Our target is the peptidoglycan-binding protein from Limnobaculum, or possibly one domain of it.

Target sequence: MKPYSVTFIHALDYLLRAEGGYVNDPADRGGETKYGISKRAYPHLNIAALTEEQATDIYYRDYWLKAKCDQLPPGISLMVFDGIVQHGSTTAIQQLQRAPGVTDDGIIGQRTLISANTTMVSVRFICQRILTQRSRTYARIVANNPSQAKFISGWFNRLDSLMLAVEEVVG

Starting nanobody, numbered sequentially along the chain: QVQLVETGGGLVQPGGSLRLSCTASGFDSDFHFMTWYRQAPGKQRELVAVINIKEEFQNYTDSVRGRFTISRDNTKNMVYLQMNSLKPEDTAVYYCNVFMKNSWGQGTQVTVSS

Folding the sequences together gives this model.
């Protein structure tokens, strides 16, 4: 068992404030949800009985480690982690890759990790460039489906909160 | 509701030591993380240390690693931050926080100056 990093616990604490608590709305396409973990994504879980420890392990195993956030600088790891939850792994990794200008194939490999860890600019600057990529993703979503425009304010409120959380780990 | 009380702050010389305490009440889960944050005047609150009380896991931000130690009292609901080799840049209000409860105490002031 590898202990969680301070950055992971901070990132998850931020994310769960944004994702809310238990929800079971028949109209919700994700279905029963607790700690931001849905029955649709985990059909074999008893969502109502999900504990904080189980939720933490799911996010660590299936999101943090799967995207190699443990190998990214603090701040960038938080940005990617939140992006995976909101946009999915491929999109979030492409958003990271475009920030330092490497190939945006959506696969977090050695070239992406080296670029993120050896950047000539600050971690904070790379985080700002990732925010620009997320903003472009929001613009594309609305351009492709204008009915999504009603969510724009909430999406940008999340970006504001995300940068506050990033500042708490990049100092 | 979770209630948090931080104590143990004060004025100390560079190189000195302080032990902060956090009493937390109002939760009933054995699985939780407790975190220390600090906020210097005019700056954003920043992460310091985390402990998983149930599993005895601890970790620290790089700026305090090797100087600060987070620990718990065996009687539960008590978390400490032992701060050694204090520097002027450690001057801040220190807060404890319980993971996922979004609850903050008043904090305790630590001042490191000649």
């Amino acid at each position: 068992m590898k202990p969680y990093s301070v950055t992971f616990i901070h990132a998850l604490d931020y994310l769960l404030r944004a994702e809310g608590g238990y929800v079971n709305d028949p109209a919700d396409r994700g279905g029963e949800t607790k700690y931001g973990i849905s029955k649709r994504a985990y059909p074999h879980l008893n969502i109502a009985a999900l504990t904080e420890e189980q939720a933490t392990d799911i996010y660590y195993r299936d999101y943090w480690l799967k995207a190699k956030c443990d190998q990214l600088p603090p701040g960038i790891s938080l940005m990617v982690f939140d992006g995976i939850v909101q946009h999915g792994s491929t999109t979030a990794i492409q958003q990271l890759q475009r920030a330092p200008g490497v190939t945006d194939d959506g696969i977090i490999g050695q070239r992406t990790l080296i670029s993120a860890n050896t950047t000539m600019v600050s971690v904070r600057f790379i985080c700002q460039r990732i925010l620009t990529q997320r903003s472009r993703t929001y613009a594309r979503i609305v351009a492709n489906n204008p009915s999504q425009a009603k969510f724009i304010s909430g999406w940008f409120n999340r970006l504001d909160s995300l940068m506050l959380a990033v500042e708490e780990v990049v100092g | 509701q979770v209630q948090l009380v931080e104590t143990g702050g004060g004025l100390v010389q560079p190189g000195g030591s302080l032990r902060l305490s956090c009493t937390a009440s109002g939760f009933d889960s054995d699985f939780h993380f407790m975190t220390w944050y600090r906020q210097a005047p005019g700056k954003q609150r920043e992460l310091v240390a985390v402990i998983n009380i149930k599993e005895e896991f601890q970790n620290y931000t790089d700026s305090v690693r090797g100087r600060f130690t987070i620990s718990r009292d065996n009687t539960k609901n008590m978390v400490y931050l032992q701060m050694n080799s204090l520097k002027p840049e450690d001057t801040a209000v220190y807060y404890c926080n319980v993971f996922m409860k979004n609850s903050w105490g008043q904090g305790t002031q630590v001042t490191v100056s000649s």

Every structure here is a computer model of target and binder together, and every binding outcome is a prediction rather than a measurement.

We began with F99L in the binder's CDR3, which gave a poorer predicted binder than the starting design, our baseline. The phenylalanine had rested against I9, L12 and D13 on a target helix. Leucine is smaller and may have filled that space less well, but the variant could not be placed reliably, so its contacts were unknown.

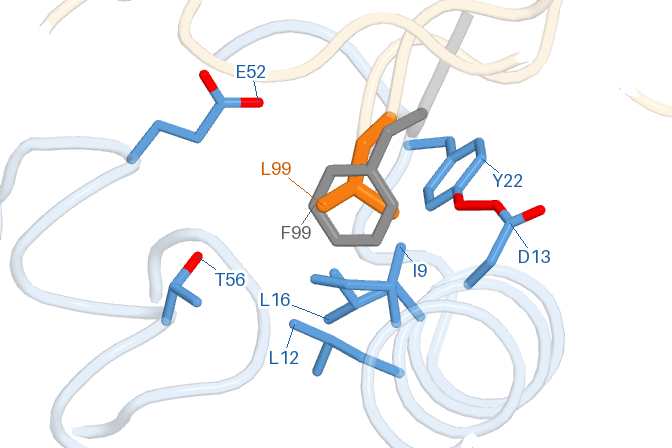
F99L beside target I9, L12 and D13, with the old side chain gray, the new one orange and target residues blue. The close-ups each come from a single predicted structure, whose polar contacts are dashed; the text follows the consensus of the predictions, so the two can differ.

The combination of F31R in CDR1, N59Y in CDR2 and N102W in CDR3 was also a poorer predicted binder. In the baseline, F31 grazed target E52, N59 lay against target V6, and N102 against target R17. With no trustworthy model of the variant, we could not blame any one swap.

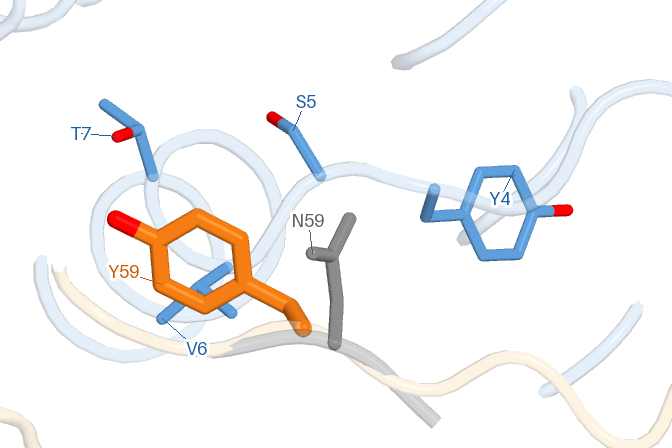
N59Y near target Y4 and V6, with the variant laid onto the baseline's pose.

Next came F31L, V50F and N102Q, and together they made a better predicted binder. In CDR2, V50 had touched target V6 and I9, and the larger phenylalanine reached Y4 as well. L31 made no steady contact, Q102 still leaned on target R17, and framework L47 lost a backbone hydrogen bond to target E168. Fuller coverage of a hydrophobic patch was a plausible explanation, though the swaps were not separated. All three entered the baseline.

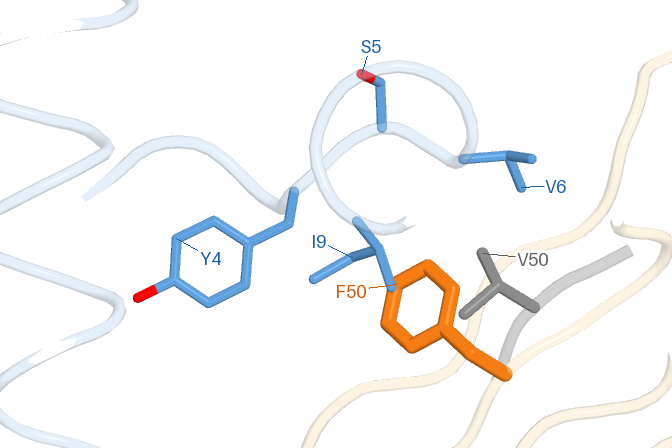
V50F with target Y4, V6 and I9.

M100G, in CDR3, produced a better predicted binder too. Methionine had packed against target L16, Y35 and E52, while its backbone hydrogen-bonded to D13. Glycine kept only that bond. Lost packing does not explain a gain, but perhaps the loop settled more easily without the side chain. We carried G100 forward.

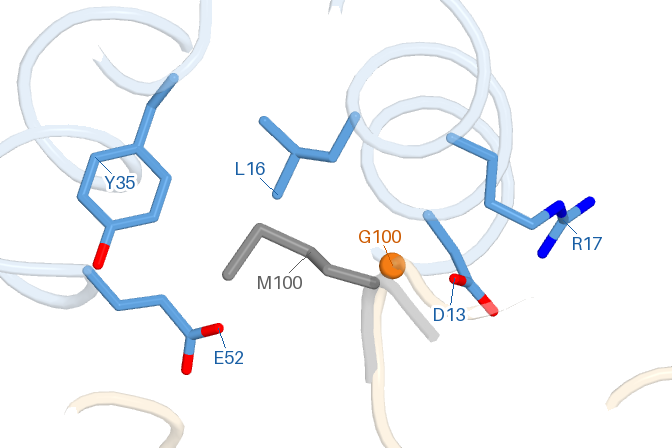
M100G with target D13, L16, Y35 and E52.

Pairing L31Y with F50I left us with a far poorer predicted binder. L31 had at most brushed target E52, whereas F50 covered target Y4, V6 and I9. No dependable complex emerged, and the loss of that ring was a suspect, although the tyrosine could have contributed.

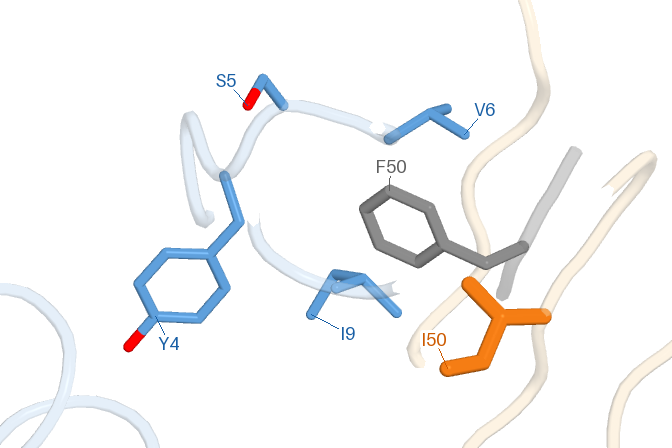
F50I with target Y4, V6 and I9.

The variant with D30S, F50V and K101W was likewise a much poorer predicted binder, and its position on the target was uncertain. D30 in CDR1 had scarcely reached target E52, and K101 in CDR3 only skimmed target D13 and R17. Of the residues replaced, F50 alone had been firmly engaged.

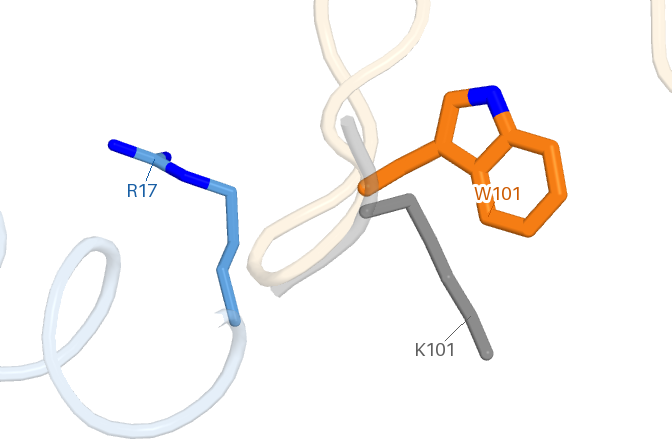
K101W near target R17, with the variant superimposed on the baseline's pose.

Then F99L was combined with Q102N, and the result was a far better predicted binder. F99 had by now spread across target I9, L12, D13, L16 and E52, while leucine confined itself to L12, D13 and L16. The shorter amide of N102 stayed against target R17 and added a hydrogen bond to it. Binder H32, meanwhile, lost a backbone hydrogen bond to target E52.

Remember that F99L alone had hurt the starting design, which already had N102. So leucine's value apparently depended on its surroundings, perhaps on G100 or F50. Both swaps joined the baseline.

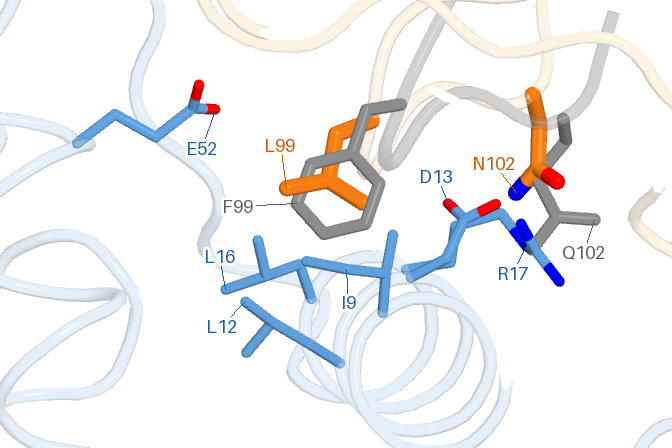
F99L and Q102N with target L12, D13, L16 and R17.

With H32K and F33L in CDR1, plus F50G, we got a far poorer predicted binder. H32 had sat against target E52 and E53, F33 against target Y4, I9 and T56, and F50 beside it on Y4, V6 and I9. The model found no convincing arrangement, plausibly because both rings over Y4 and I9 were gone.

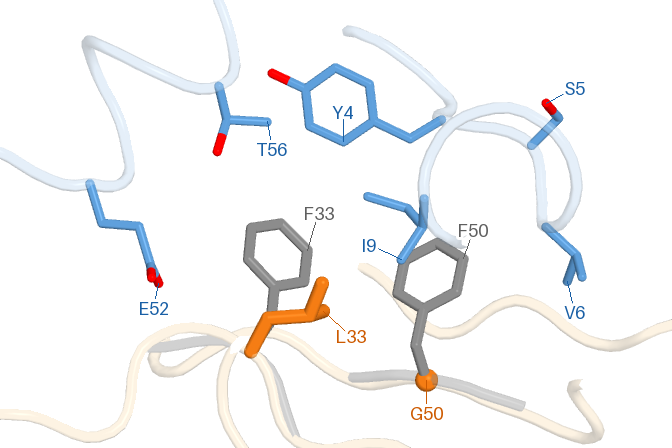
F33L and F50G near target Y4, V6, I9 and T56, with the variant laid onto the baseline's pose.

F50E with N59P, both in CDR2, also made a much poorer predicted binder, with no reliable placement. Glutamate put a charge where the ring had met the target's hydrophobic patch. Proline removed an amide that had come to hydrogen-bond with the backbone of target Y4. Either might have been enough.

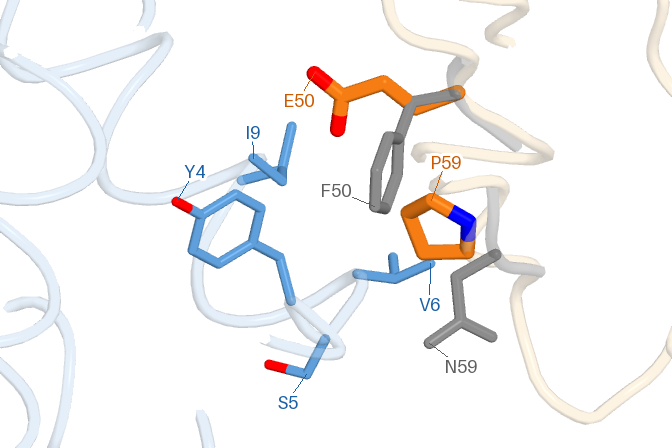
F50E and N59P near target Y4, V6 and I9, overlaid on the baseline's pose.

A far poorer predicted binder came from F57M together with G100D. F57 in CDR2 had packed against M1 and K2 at the target's N-terminus, and G100 had held its backbone bond to target D13. An aspartate there might repel D13, but the modelled complex was too uncertain to show this.

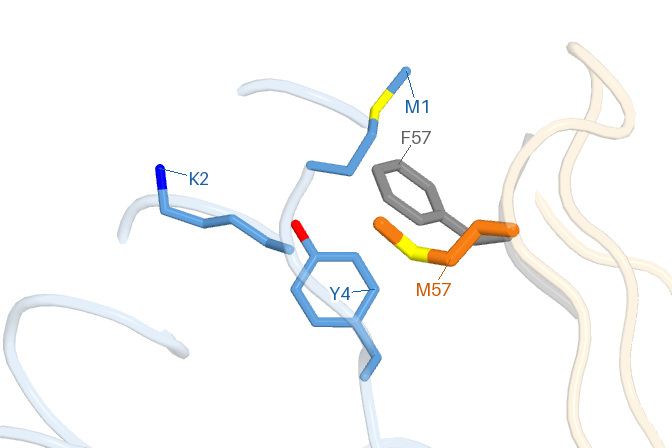
F57M near target M1, K2 and Y4, with the variant placed on the baseline's pose.

F33Y, on its own, was an essentially equivalent predicted binder. Tyrosine kept phenylalanine's packing on target Y4 and T56, though not on I9. The site seemed to accept an added hydroxyl without rewarding it, and the baseline kept F33.

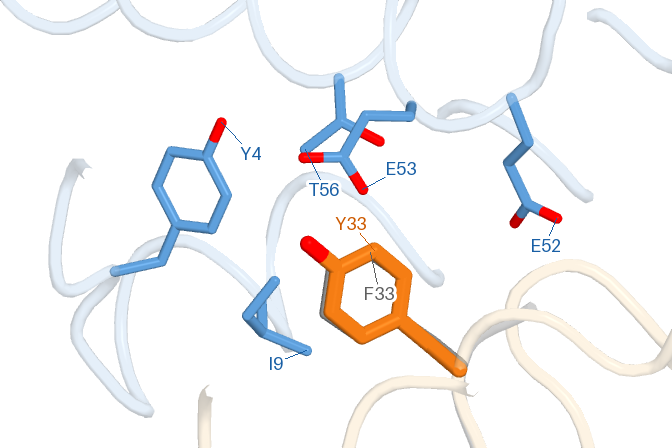
F33Y with target Y4, I9 and T56.

The single swap K101F gave a poorer predicted binder. Lysine had only skirted target D13 and R17, and phenylalanine did the same while brushing Y22. Such faint contacts did not account for the decline, though a hydrophobic ring with little to bury against may suit this spot less than a charged side chain.

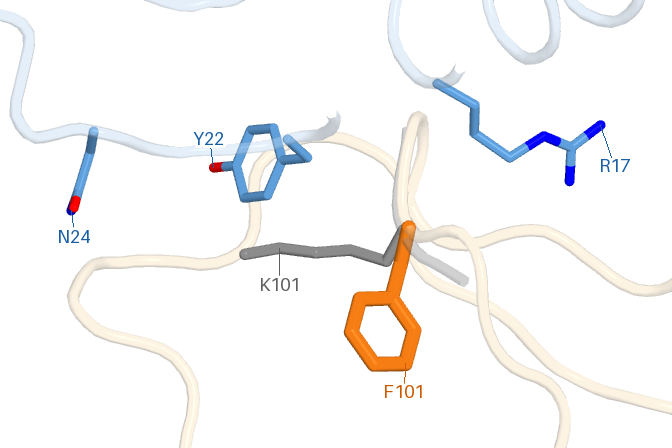
K101F with target R17, Y22 and N24.

F50I by itself yielded a far poorer predicted binder, one that could not be positioned with confidence. Here the effect belonged to position 50 alone. Isoleucine is hydrophobic too, so covering target Y4, V6 and I9 probably called for the reach and flat face of the ring.

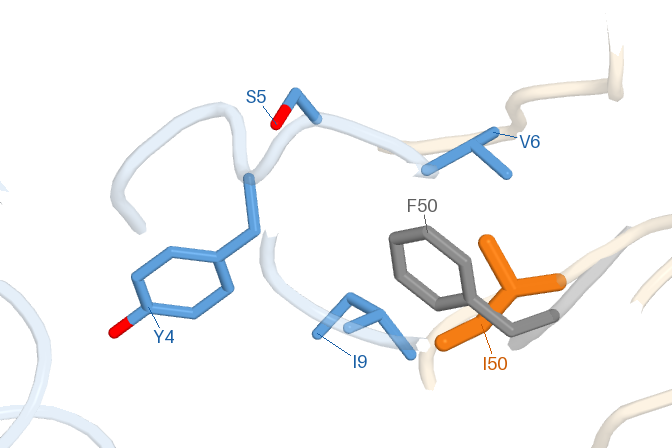
The lone F50I swap with target Y4, V6 and I9.

Combining F50V with N59Y again gave a much poorer predicted binder and no credible complex. This gave up both the ring beside target Y4 and the amide bonded to its backbone. Valine had supported a modelled interface in the starting design, so the reliance on phenylalanine may have grown as other positions changed.

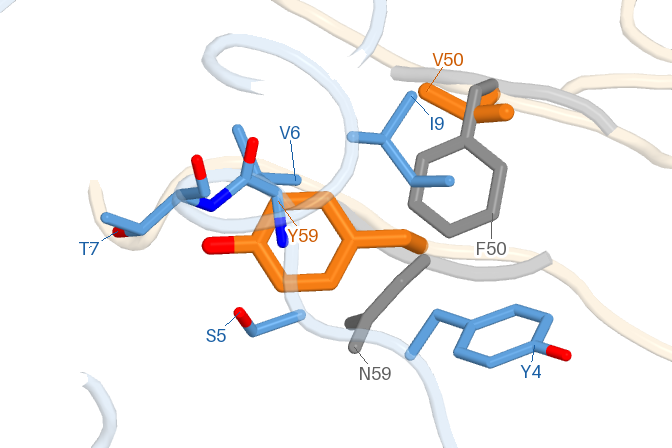
F50V and N59Y near target Y4, V6 and I9, superimposed on the baseline's pose.

For L99H with N102D, the outcome was a far poorer predicted binder. Histidine gave up leucine's contact with target L16, but touched I9, L12 and D13 and hydrogen-bonded to E52 and the backbone of I9 and D13. Aspartate lost asparagine's bond to target R17 and hardly reached it, despite their opposite charges.

Elsewhere, binder N97 bonded to R17, binder R45 brought its own positive charge close to that arginine, and binder Q44 left target E168. The new hydrogen bonds evidently did not compensate, perhaps because burying a polar ring among hydrophobic residues is costly.

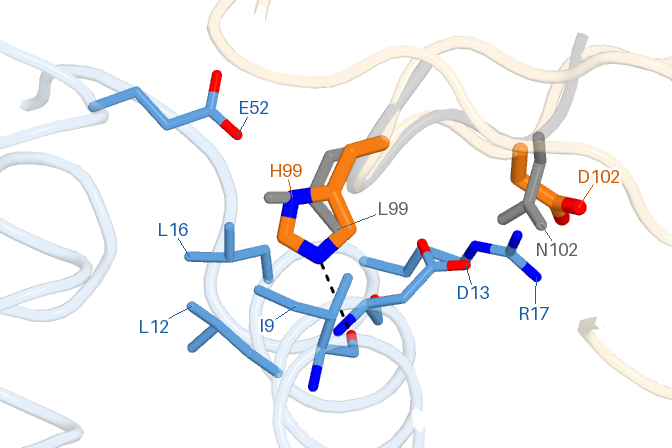
L99H and N102D with target I9, L12, D13, R17 and E52.

F33K alongside N102Y was a much poorer predicted binder as well. These swaps removed the ring on target Y4, I9 and T56 and the amide bonded to target R17. The variant's pose was unresolved, so we could not apportion the loss.

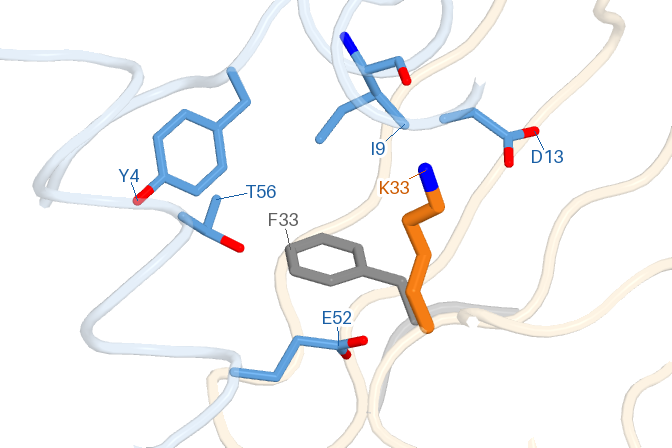
F33K near target Y4, I9 and T56, with the variant laid onto the baseline's pose.

The trio F50V, K54D and K101Y proved a far poorer predicted binder, also without a dependable pose. K54 in CDR2 had formed a salt bridge with target E53, which aspartate would be expected to repel. But the variant also lost the ring at 50 and altered the lightly engaged 101, so the salt bridge's worth stayed uncertain.

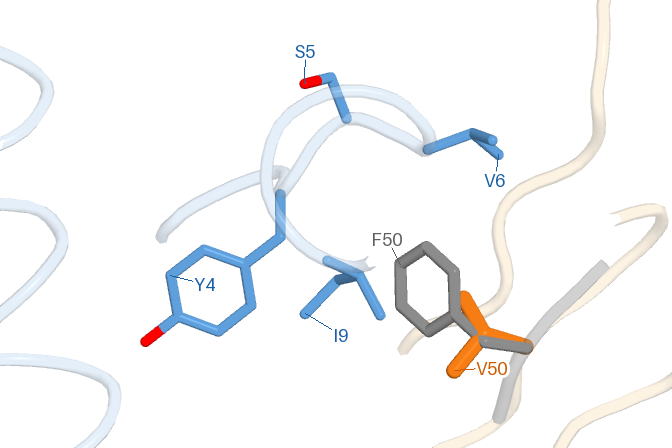
F50V near target Y4, V6 and I9, overlaid on the baseline's pose.

F33K alone made a far poorer predicted binder, with no well-defined complex. Since tyrosine had been tolerated, the likely reading was that target Y4, I9 and T56 suited an aromatic face much better than a flexible, charged chain.

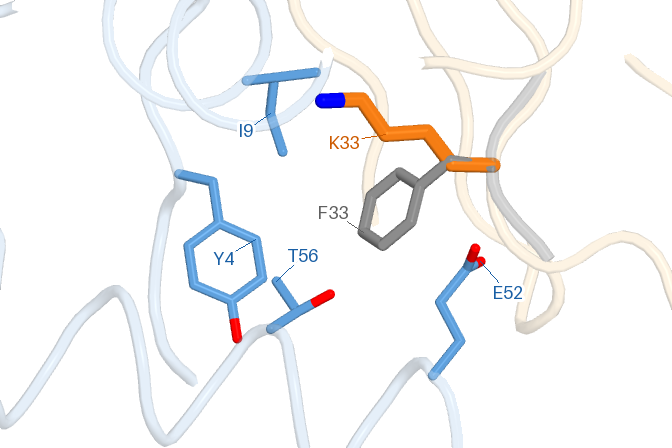
The lone F33K swap near target Y4, I9 and T56, placed on the baseline's pose.

The best design overall was therefore the baseline reached with F99L and Q102N. It differed from the start by F31L, V50F, M100G and F99L, with position 102 back at asparagine. It was a far better predicted binder than the start, and its interface was modelled with confidence.

Its sequence: QVQLVETGGGLVQPGGSLRLSCTASGFDSDLHFMTWYRQAPGKQRELVAFINIKEEFQNYTDSVRGRFTISRDNTKNMVYLQMNSLKPEDTAVYYCNVLGKNSWGQGTQVTVSS

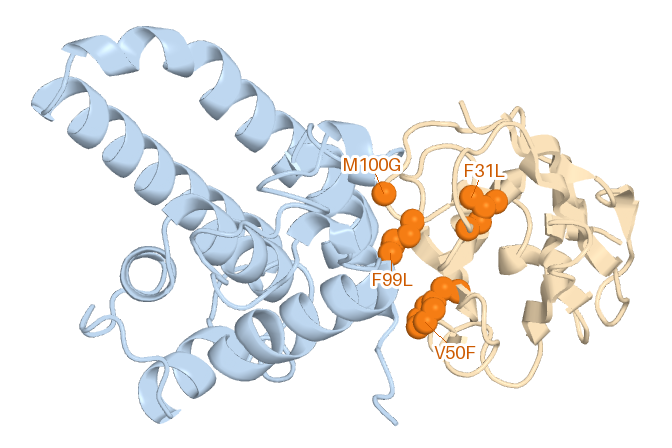
The whole final complex, with the target pale blue, the binder pale orange and side chains that differ from the start as orange spheres.

So what does this target want? Above all, the predictions favor aromatic cover for its Y4, V6 and I9 patch, with phenylalanine at binder position 50 and phenylalanine or tyrosine at 33. Along the target helix, they favor a compact CDR3: leucine at 99 against L12 and L16, in company with glycine at 100, whose backbone bonds to D13, and asparagine at 102 bonding to R17.

Around that core, the best model placed binder N59 on the backbone of target Y4, binder F57 on the target's N-terminus, binder K54 against target E53, and framework Y37 and L47 on target H10, though none was tested alone. The predictions argue against shrinking the ring at 50, putting lysine at 33 or placing phenylalanine at 101, and against trading the 99 and 102 pair for histidine and aspartate, even when that brings new hydrogen bonds.